# Minibinder substitutions against a Malaciobacter pyridoxamine 5'-phosphate oxidase domain protein

The target is a pyridoxamine 5'-phosphate oxidase N-terminal domain-containing protein from Malaciobacter, possibly represented here by a single domain. Its binding site is a methionine-rich surface bordered by lysines and aspartates. All structures and binding effects are predictions from computer models of the interface, not measurements.

Target sequence: MLNEFINSFKSIILASIDENDFPFNSYAPFIKYNNRYYVYLSDMAKHARNLKSNPKVSIFFIEDENNCENIFARKRVIFQANSTIIKRGSDKFESILDKFENLDKKTVKMTRKMSDFNLFELEVNYGEAVFGFGRAYNIGGKNFDELIQRENQKAHTSK

Starting 65-residue binder: MPKEALEFQATVLGAREEDVPRSIGLELLRLALESIEDDGADEHEFAGVTVTKEEVERWIREVAS

The two are predicted to dock like this:
Amino acid sequence: MLNEFINSFKSIILASIDENDFPFNSYAPFIKYNNRYYVYLSDMAKHARNLKSNPKVSIFFIEDENNCENIFARKRVIFQANSTIIKRGSDKFESILDKFENLDKKTVKMTRKMSDFNLFELEVNYGEAVFGFGRAYNIGGKNFDELIQRENQKAHTSK
Amino acid sequence: MPKEALEFQATVLGAREEDVPRSIGLELLRLALESIEDDGADEHEFAGVTVTKEEVERWIREVAS
Repeated sequence: MLNEFINSFKSIILASIDENDFPFNSYAPFIKYNNRYYVYLSDMAKHARNLKSNPKVSIFFIEDENNCENIFARKRVIFQANSTIIKRGSDKFESILDKFENLDKKTVKMTRKMSDFNLFELEVNYGEAVFGFGRAYNIGGKNFDELIQRENQKAHTSK
Repeated sequence: MPKEALEFQATVLGAREEDVPRSIGLELLRLALESIEDDGADEHEFAGVTVTKEEVERWIREVAS
């Protein structure tokens, strides 16, 4: 359920912290590998500059509102993470960029040559999920891949 | 300055058109042209944007001038 939901996305929504301590929403294509999330971002984009100055970021997956059964309970996953820049030319950099090339070979081969692009590794340290009304979970476990049932207020249902 | 070139650069970089320095935009266009020439195709798609060799060559001339 959790992995199927996450794997249905090709891009993630990010909330980064800007130079004035305001949240800044953006999105990017991503790679999930070994329970880490990766984005490859140009310095020309504000979210890259934000992550360079403040490593705290939120990662957001949410179903399209046109596909939801209940607009007040859209299926979603929220992670909080710390960002680290992966050194250009390192074995990890090359391995992850090979995976990015599988998404868009021509574009990534080109941007891989540009020094203003940075590979960010996002390591999750908090998670929660909603998979419908009354189905709210914490996400836990060593790898942040286990749904942990949250206490809910079933006695106060909107029926 | 052609609007299509600005849109292409912005899309590939994930940036606003006004935030792309001329030097970075030109580097991107030259790398795109190199990729087109290596492949021998008439068209290439970068970040969902289809461009021709002739378009990219024209854009480089206009940006570099």

The binder's first helix and the following loop meet target Ser42, Met44, Met110 and Phe117. Its second helix lies against target Met110, Lys113 and Met114, and its first strand faces target Lys106. Each step modifies the current lead, the best design up to that point.

## The second helix and adjoining strand

Step 1 puts alanine in place of binder Ile24, which contacts target Met44, and tyrosine in place of Glu27, which rests on target Met114 near the like-charged Asp116. In silico, affinity declines relative to the current lead. Ala24 still reaches Met44, Tyr27 keeps Met114 and hydrogen-bonds to the backbone of target Lys113, and binder Leu13 picks up Met114. Reduced nonpolar bulk at position 24 may outweigh these gains, but neither substitution is tested alone.

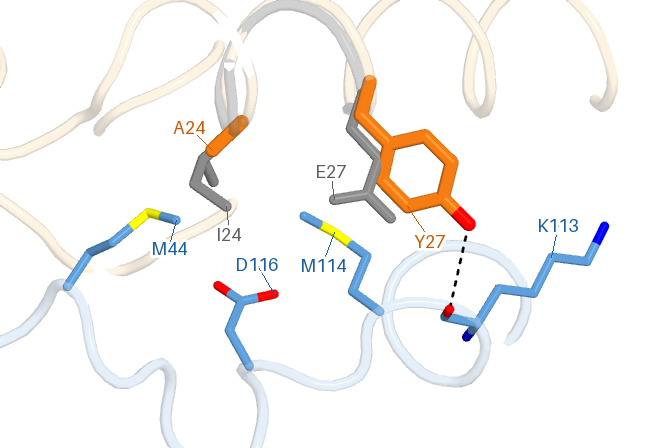
Alanine in place of Ile24 and tyrosine in place of Glu27 near target Met44, Lys113, Met114 and Asp116, with old side chains gray, new ones orange and target residues blue. Only one of the repeated predictions is pictured each time, with dashes for its possible hydrogen bonds; only those that persist from model to model count as bonds in the text.

Step 2 introduces phenylalanine in place of binder Asp39, a salt-bridge partner of target Lys106. Following this substitution, the modelled complex shows impaired binding. The ring lies against the lysine, but nonpolar contact apparently does not repay the lost charge pairing.

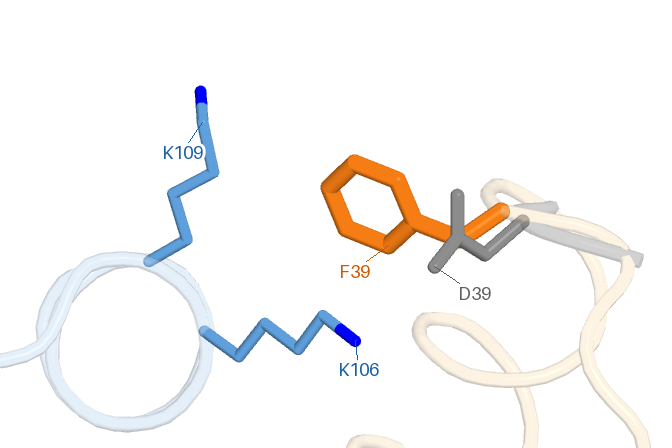
Phenylalanine in place of Asp39, with target Lys106 and Lys109.

Step 3 combines methionine in place of binder Ala32, which only grazes target Met110, with tyrosine in place of His44, which lies against target Lys106. The pair is predicted to make a far looser binder. Met32 remains marginal, while Tyr44 contacts both Lys106 and Met110. Binder Val12 loses Met110, and binder Phe46 exchanges Lys106 and Met110 for target Thr107. The added bulk, from either substitution or both, seems to displace existing packing.

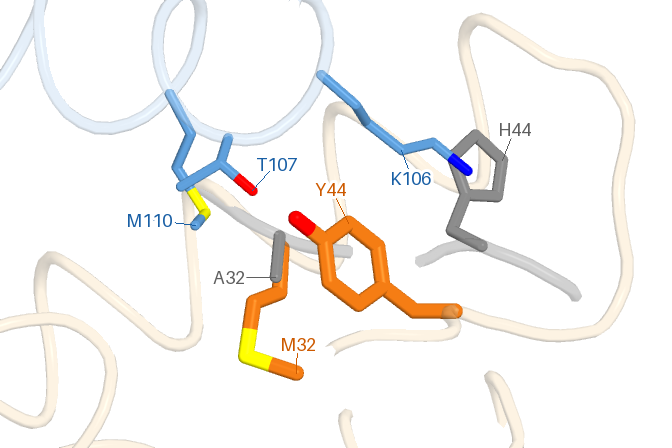
Tyrosine in place of His44 and methionine in place of Ala32, with target Lys106, Thr107 and Met110.

## The first loop and the second helix's acidic residues

Step 4 places tyrosine in place of binder Asp19, a loop residue at the fringe of target Met44. Predicted binding deteriorates. The tyrosine scarcely reaches Met44 either, although binder Leu13 gains contact with it. The contacts do not explain the decline.

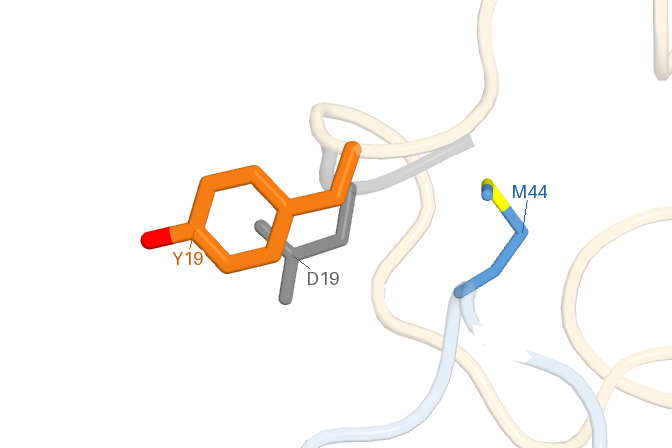
Tyrosine in place of Asp19, with target Met44.

Step 5 tests phenylalanine in place of binder Glu34, which forms a salt bridge with target Lys113. Upon this substitution, the complex is expected to form about as readily, and the lead is retained. The ring only brushes Lys113, so this salt bridge appears more dispensable than the one at Asp39.

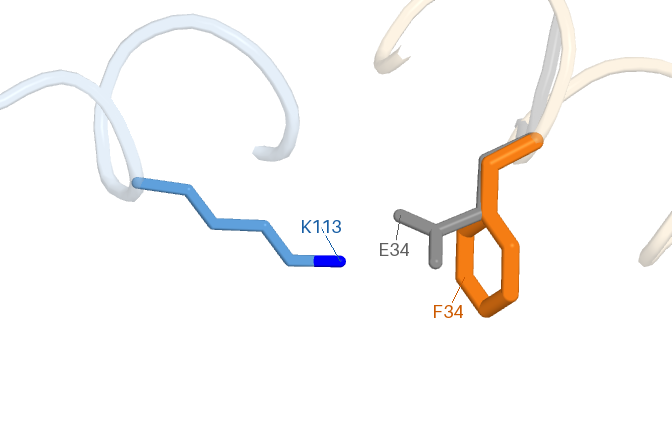
Phenylalanine in place of Glu34, with target Lys113.

Step 6 puts glutamate in place of binder Ala15, which sits against target Met44 from the loop. The predicted effect is much weaker binding. The variant yields no reliable bound arrangement, so its contacts are unknown. A longer, charged side chain may not fit this close to the methionine.

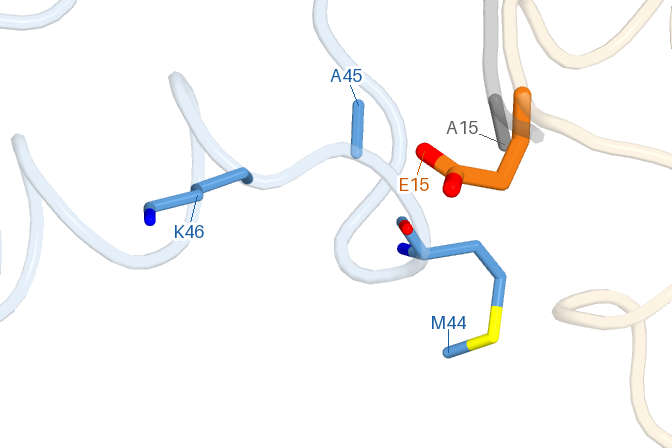
Glutamate in place of Ala15, with target Met44, Ala45 and Lys46.

Step 7 introduces glutamine in place of binder Glu27, the residue on target Met114 and near Asp116. In silico, affinity is on par with the current lead, which stays in place. Gln27 keeps Met114 and removes the like-charge pairing, while binder His44 loses target Lys106. The repulsion is probably minor, or its relief is offset by that loss.

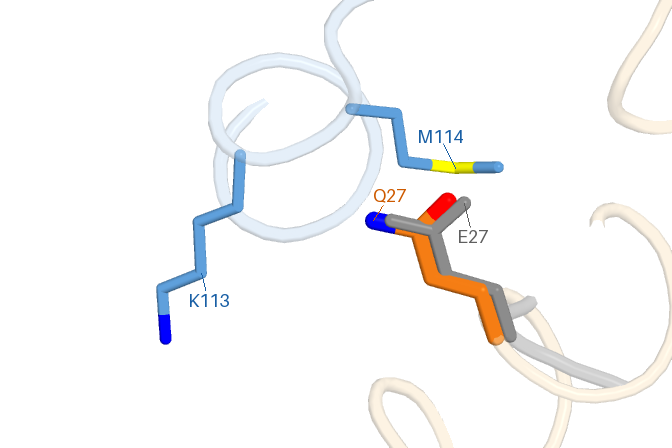
Glutamine in place of Glu27, with target Lys113 and Met114.

## The strand facing target Lys106

Step 8 puts asparagine in place of binder Phe46, whose ring lies against target Lys106 and Met110. Following this substitution, the modelled complex shows severely impaired binding. Asn46 hydrogen-bonds to target Thr107 and still touches Met110, but loses Lys106. A polar contact seems a poor exchange for the ring's broad nonpolar surface.

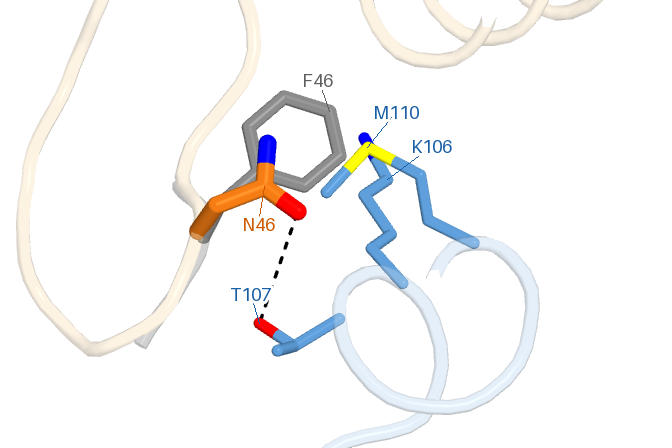
Asparagine in place of Phe46, with target Lys106, Thr107 and Met110.

Step 9 tries serine in place of the same Phe46. This is expected to make the binder looser than the current lead. Ser46 also hydrogen-bonds to target Thr107 and contacts neither Lys106 nor Met110, again pointing to the value of the ring. The contacts leave unexplained why serine costs less than asparagine.

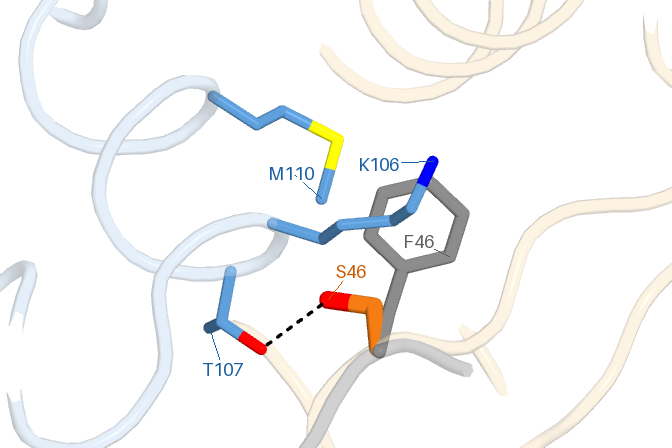
Serine in place of Phe46, with target Lys106, Thr107 and Met110.

Step 10 introduces glutamate in place of binder His44, which rests on target Lys106. Computed binding improves, and the variant becomes the current lead. Glu44 preserves the packing and adds a salt bridge to Lys106. The gain plausibly arises because glutamate complements both the lysine's hydrocarbon stem and its charged tip.

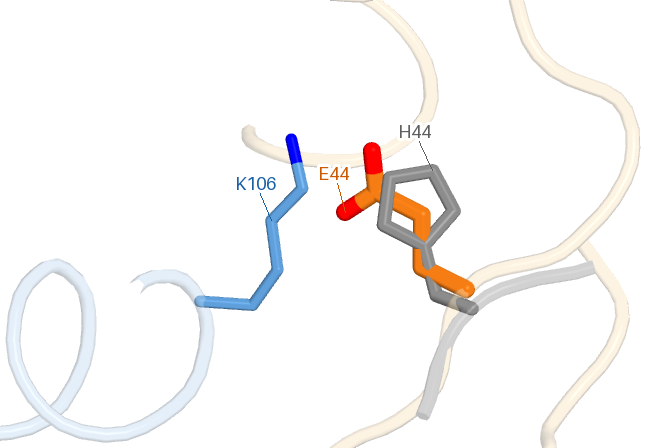
Glutamate in place of His44, with target Lys106.

## Around the target's methionines

Step 11 puts arginine in place of binder Pro21, a loop residue touching target Met44. Upon this substitution, the complex is predicted to form more readily, and Arg21 is carried forward with Glu44. The arginine maintains the Met44 contact, and binder Ile24 now also reaches target Asp116. No salt bridge from Arg21 appears, so the benefit may come from a small adjustment of the loop and adjoining helix.

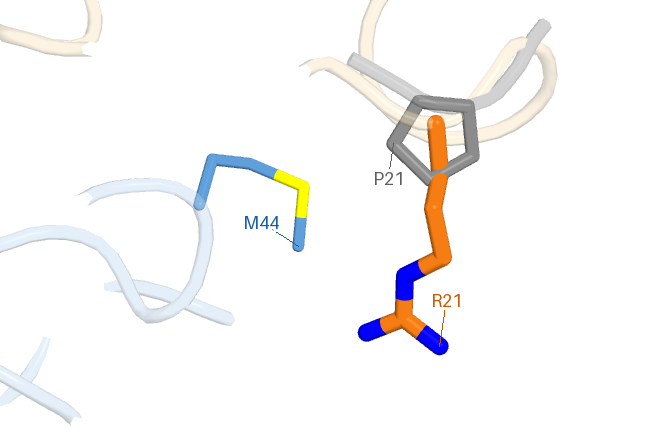
Arginine in place of Pro21, with target Met44.

Step 12 pairs tyrosine in place of binder Leu31, which contacts target Met110, Lys113 and Met114, with methionine in place of Glu44, which salt-bridges target Lys106. The predicted effect is weaker binding. Tyr31 keeps the leucine's partners, and the new methionine touches Lys106 without pairing with its charge. Loss of the salt bridge would fit step 10, though the tyrosine may also contribute.

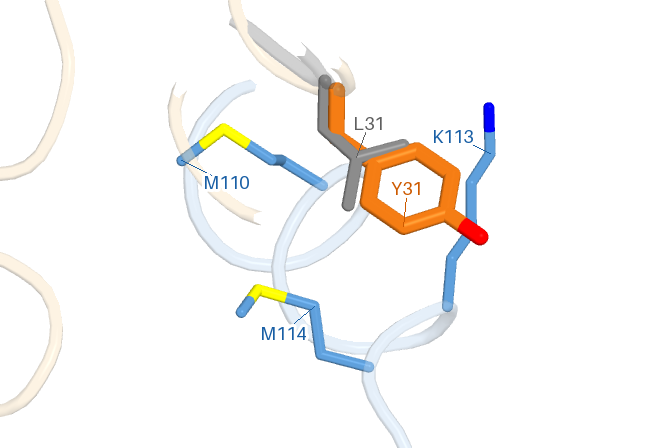
Tyrosine in place of Leu31, with target Met110, Lys113 and Met114.

Step 13 tests tryptophan in place of binder Asp19, which in the current lead skims target Met44 and Arg49. In silico, affinity declines sharply, and no dependable binding arrangement emerges. Together with step 4, this suggests that the loop tolerates large aromatic groups poorly here, or benefits from the aspartate itself.

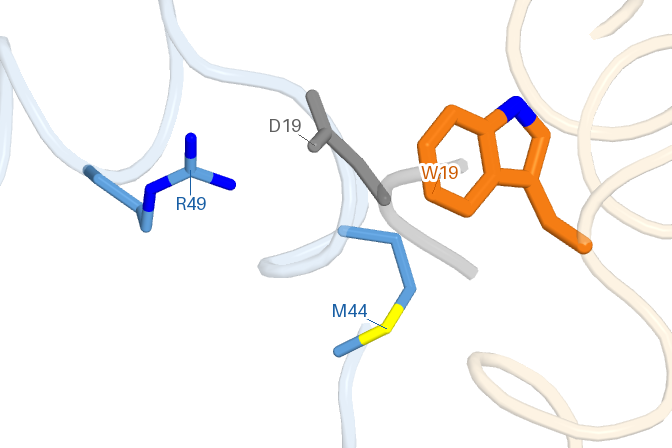
Tryptophan in place of Asp19, laid onto the earlier design's pose, with target Met44 and Arg49.

Step 14 combines proline in place of binder Glu17, a loop residue without stable target contact, and isoleucine in place of Leu28, which lies against target Met110 and Met114. Following these substitutions, the modelled complex shows improved binding, and both enter the current lead. Pro17 likewise makes no consistent contact, Ile28 keeps both methionines, and binder Val12 loses Met110. The contacts do not account for the gain. Proline may stiffen the loop, or isoleucine may fit better, but the effects are not separated.

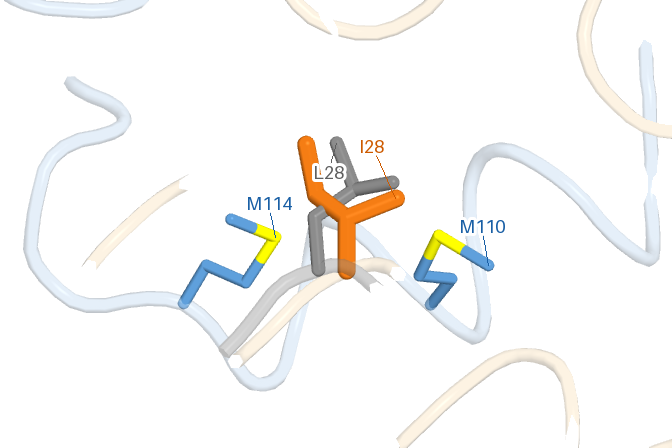
Isoleucine in place of Leu28, with target Met110 and Met114.

Step 15 puts valine in place of binder Ala15, which now touches target Met44 and Ala45. This is predicted to make the binder looser. Val15 keeps both partners, and binder Ala47 regains a backbone hydrogen bond to target Asp104 seen in the starting design. Since glutamate is also unfavorable here, the position probably has little room beyond a methyl group.

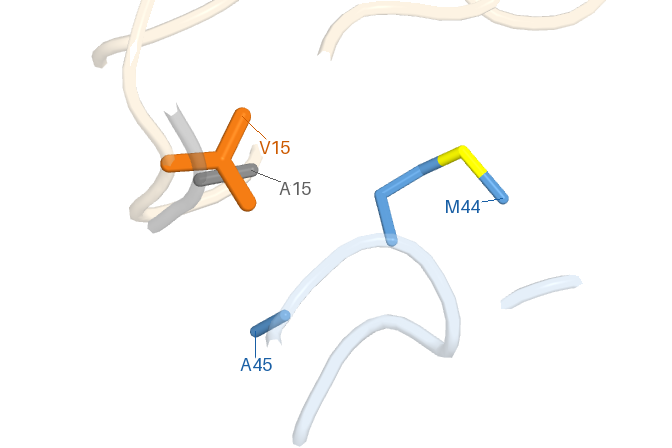
Valine in place of Ala15, with target Met44 and Ala45.

Step 16 combines aspartate in place of binder Glu34, now only glancing off target Lys113, with arginine in place of Phe46, which lies against target Lys106 and Met110. Predicted binding deteriorates greatly, with no trustworthy model of the complex. Removing the ring and placing a positive charge near Lys106 is the likelier cause, given steps 5, 8 and 9, but a role for Asp34 cannot be excluded.

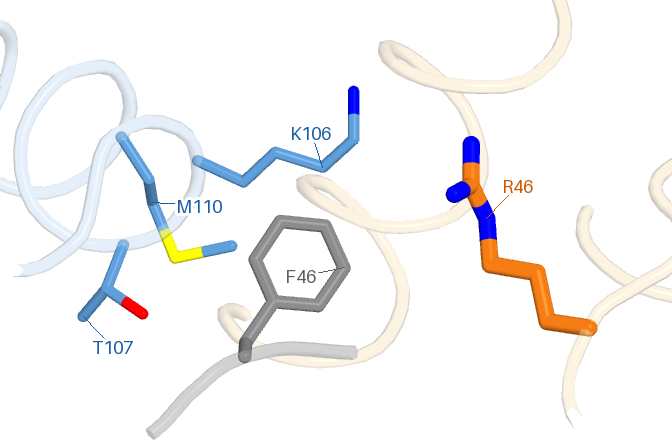
Arginine in place of Phe46, laid onto the earlier design's pose, with target Lys106, Thr107 and Met110.

## The resulting interface

The best design is that of step 14, which differs from the start at Pro17, Arg21, Ile28 and Glu44. Its predicted binding is far better than the starting binder's, and its interface is modelled with confidence.

Final binder sequence: MPKEALEFQATVLGARPEDVRRSIGLEILRLALESIEDDGADEEEFAGVTVTKEEVERWIREVAS

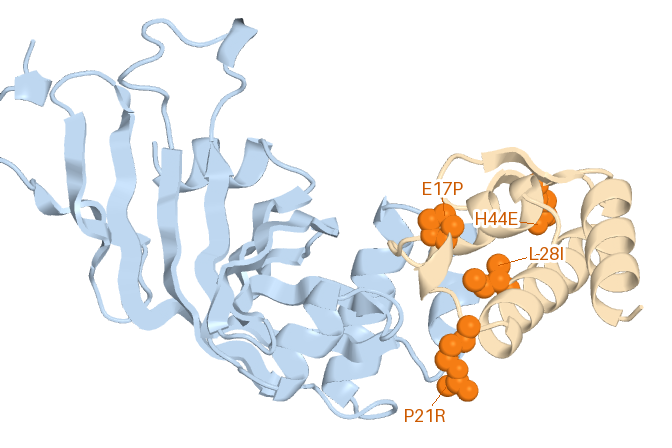
The whole final complex, with the target pale blue, the binder pale orange and side chains that differ from the start as orange spheres.

The predictions favor nonpolar coverage of the target's methionines, with acidic partners for its Lys106. Binder Ile28 and Leu31 cover target Met110 and Met114, while Leu13, Ala15, Arg21 and Ile24 surround target Met44. Binder Asp39 and Glu44 pair with Lys106, and Phe46 spans that lysine and Met110. Position 15 is best kept small and position 46 aromatic, whereas the negative charges at binder positions 27 and 34 appear individually optional.

The models disfavor large aromatics at binder position 19, side chains larger than alanine at 15, polar or charged replacements at 46, and loss of either acid beside target Lys106. Added hydrogen bonds or bulk are not predicted to help when they come at the cost of this packing and charge pairing.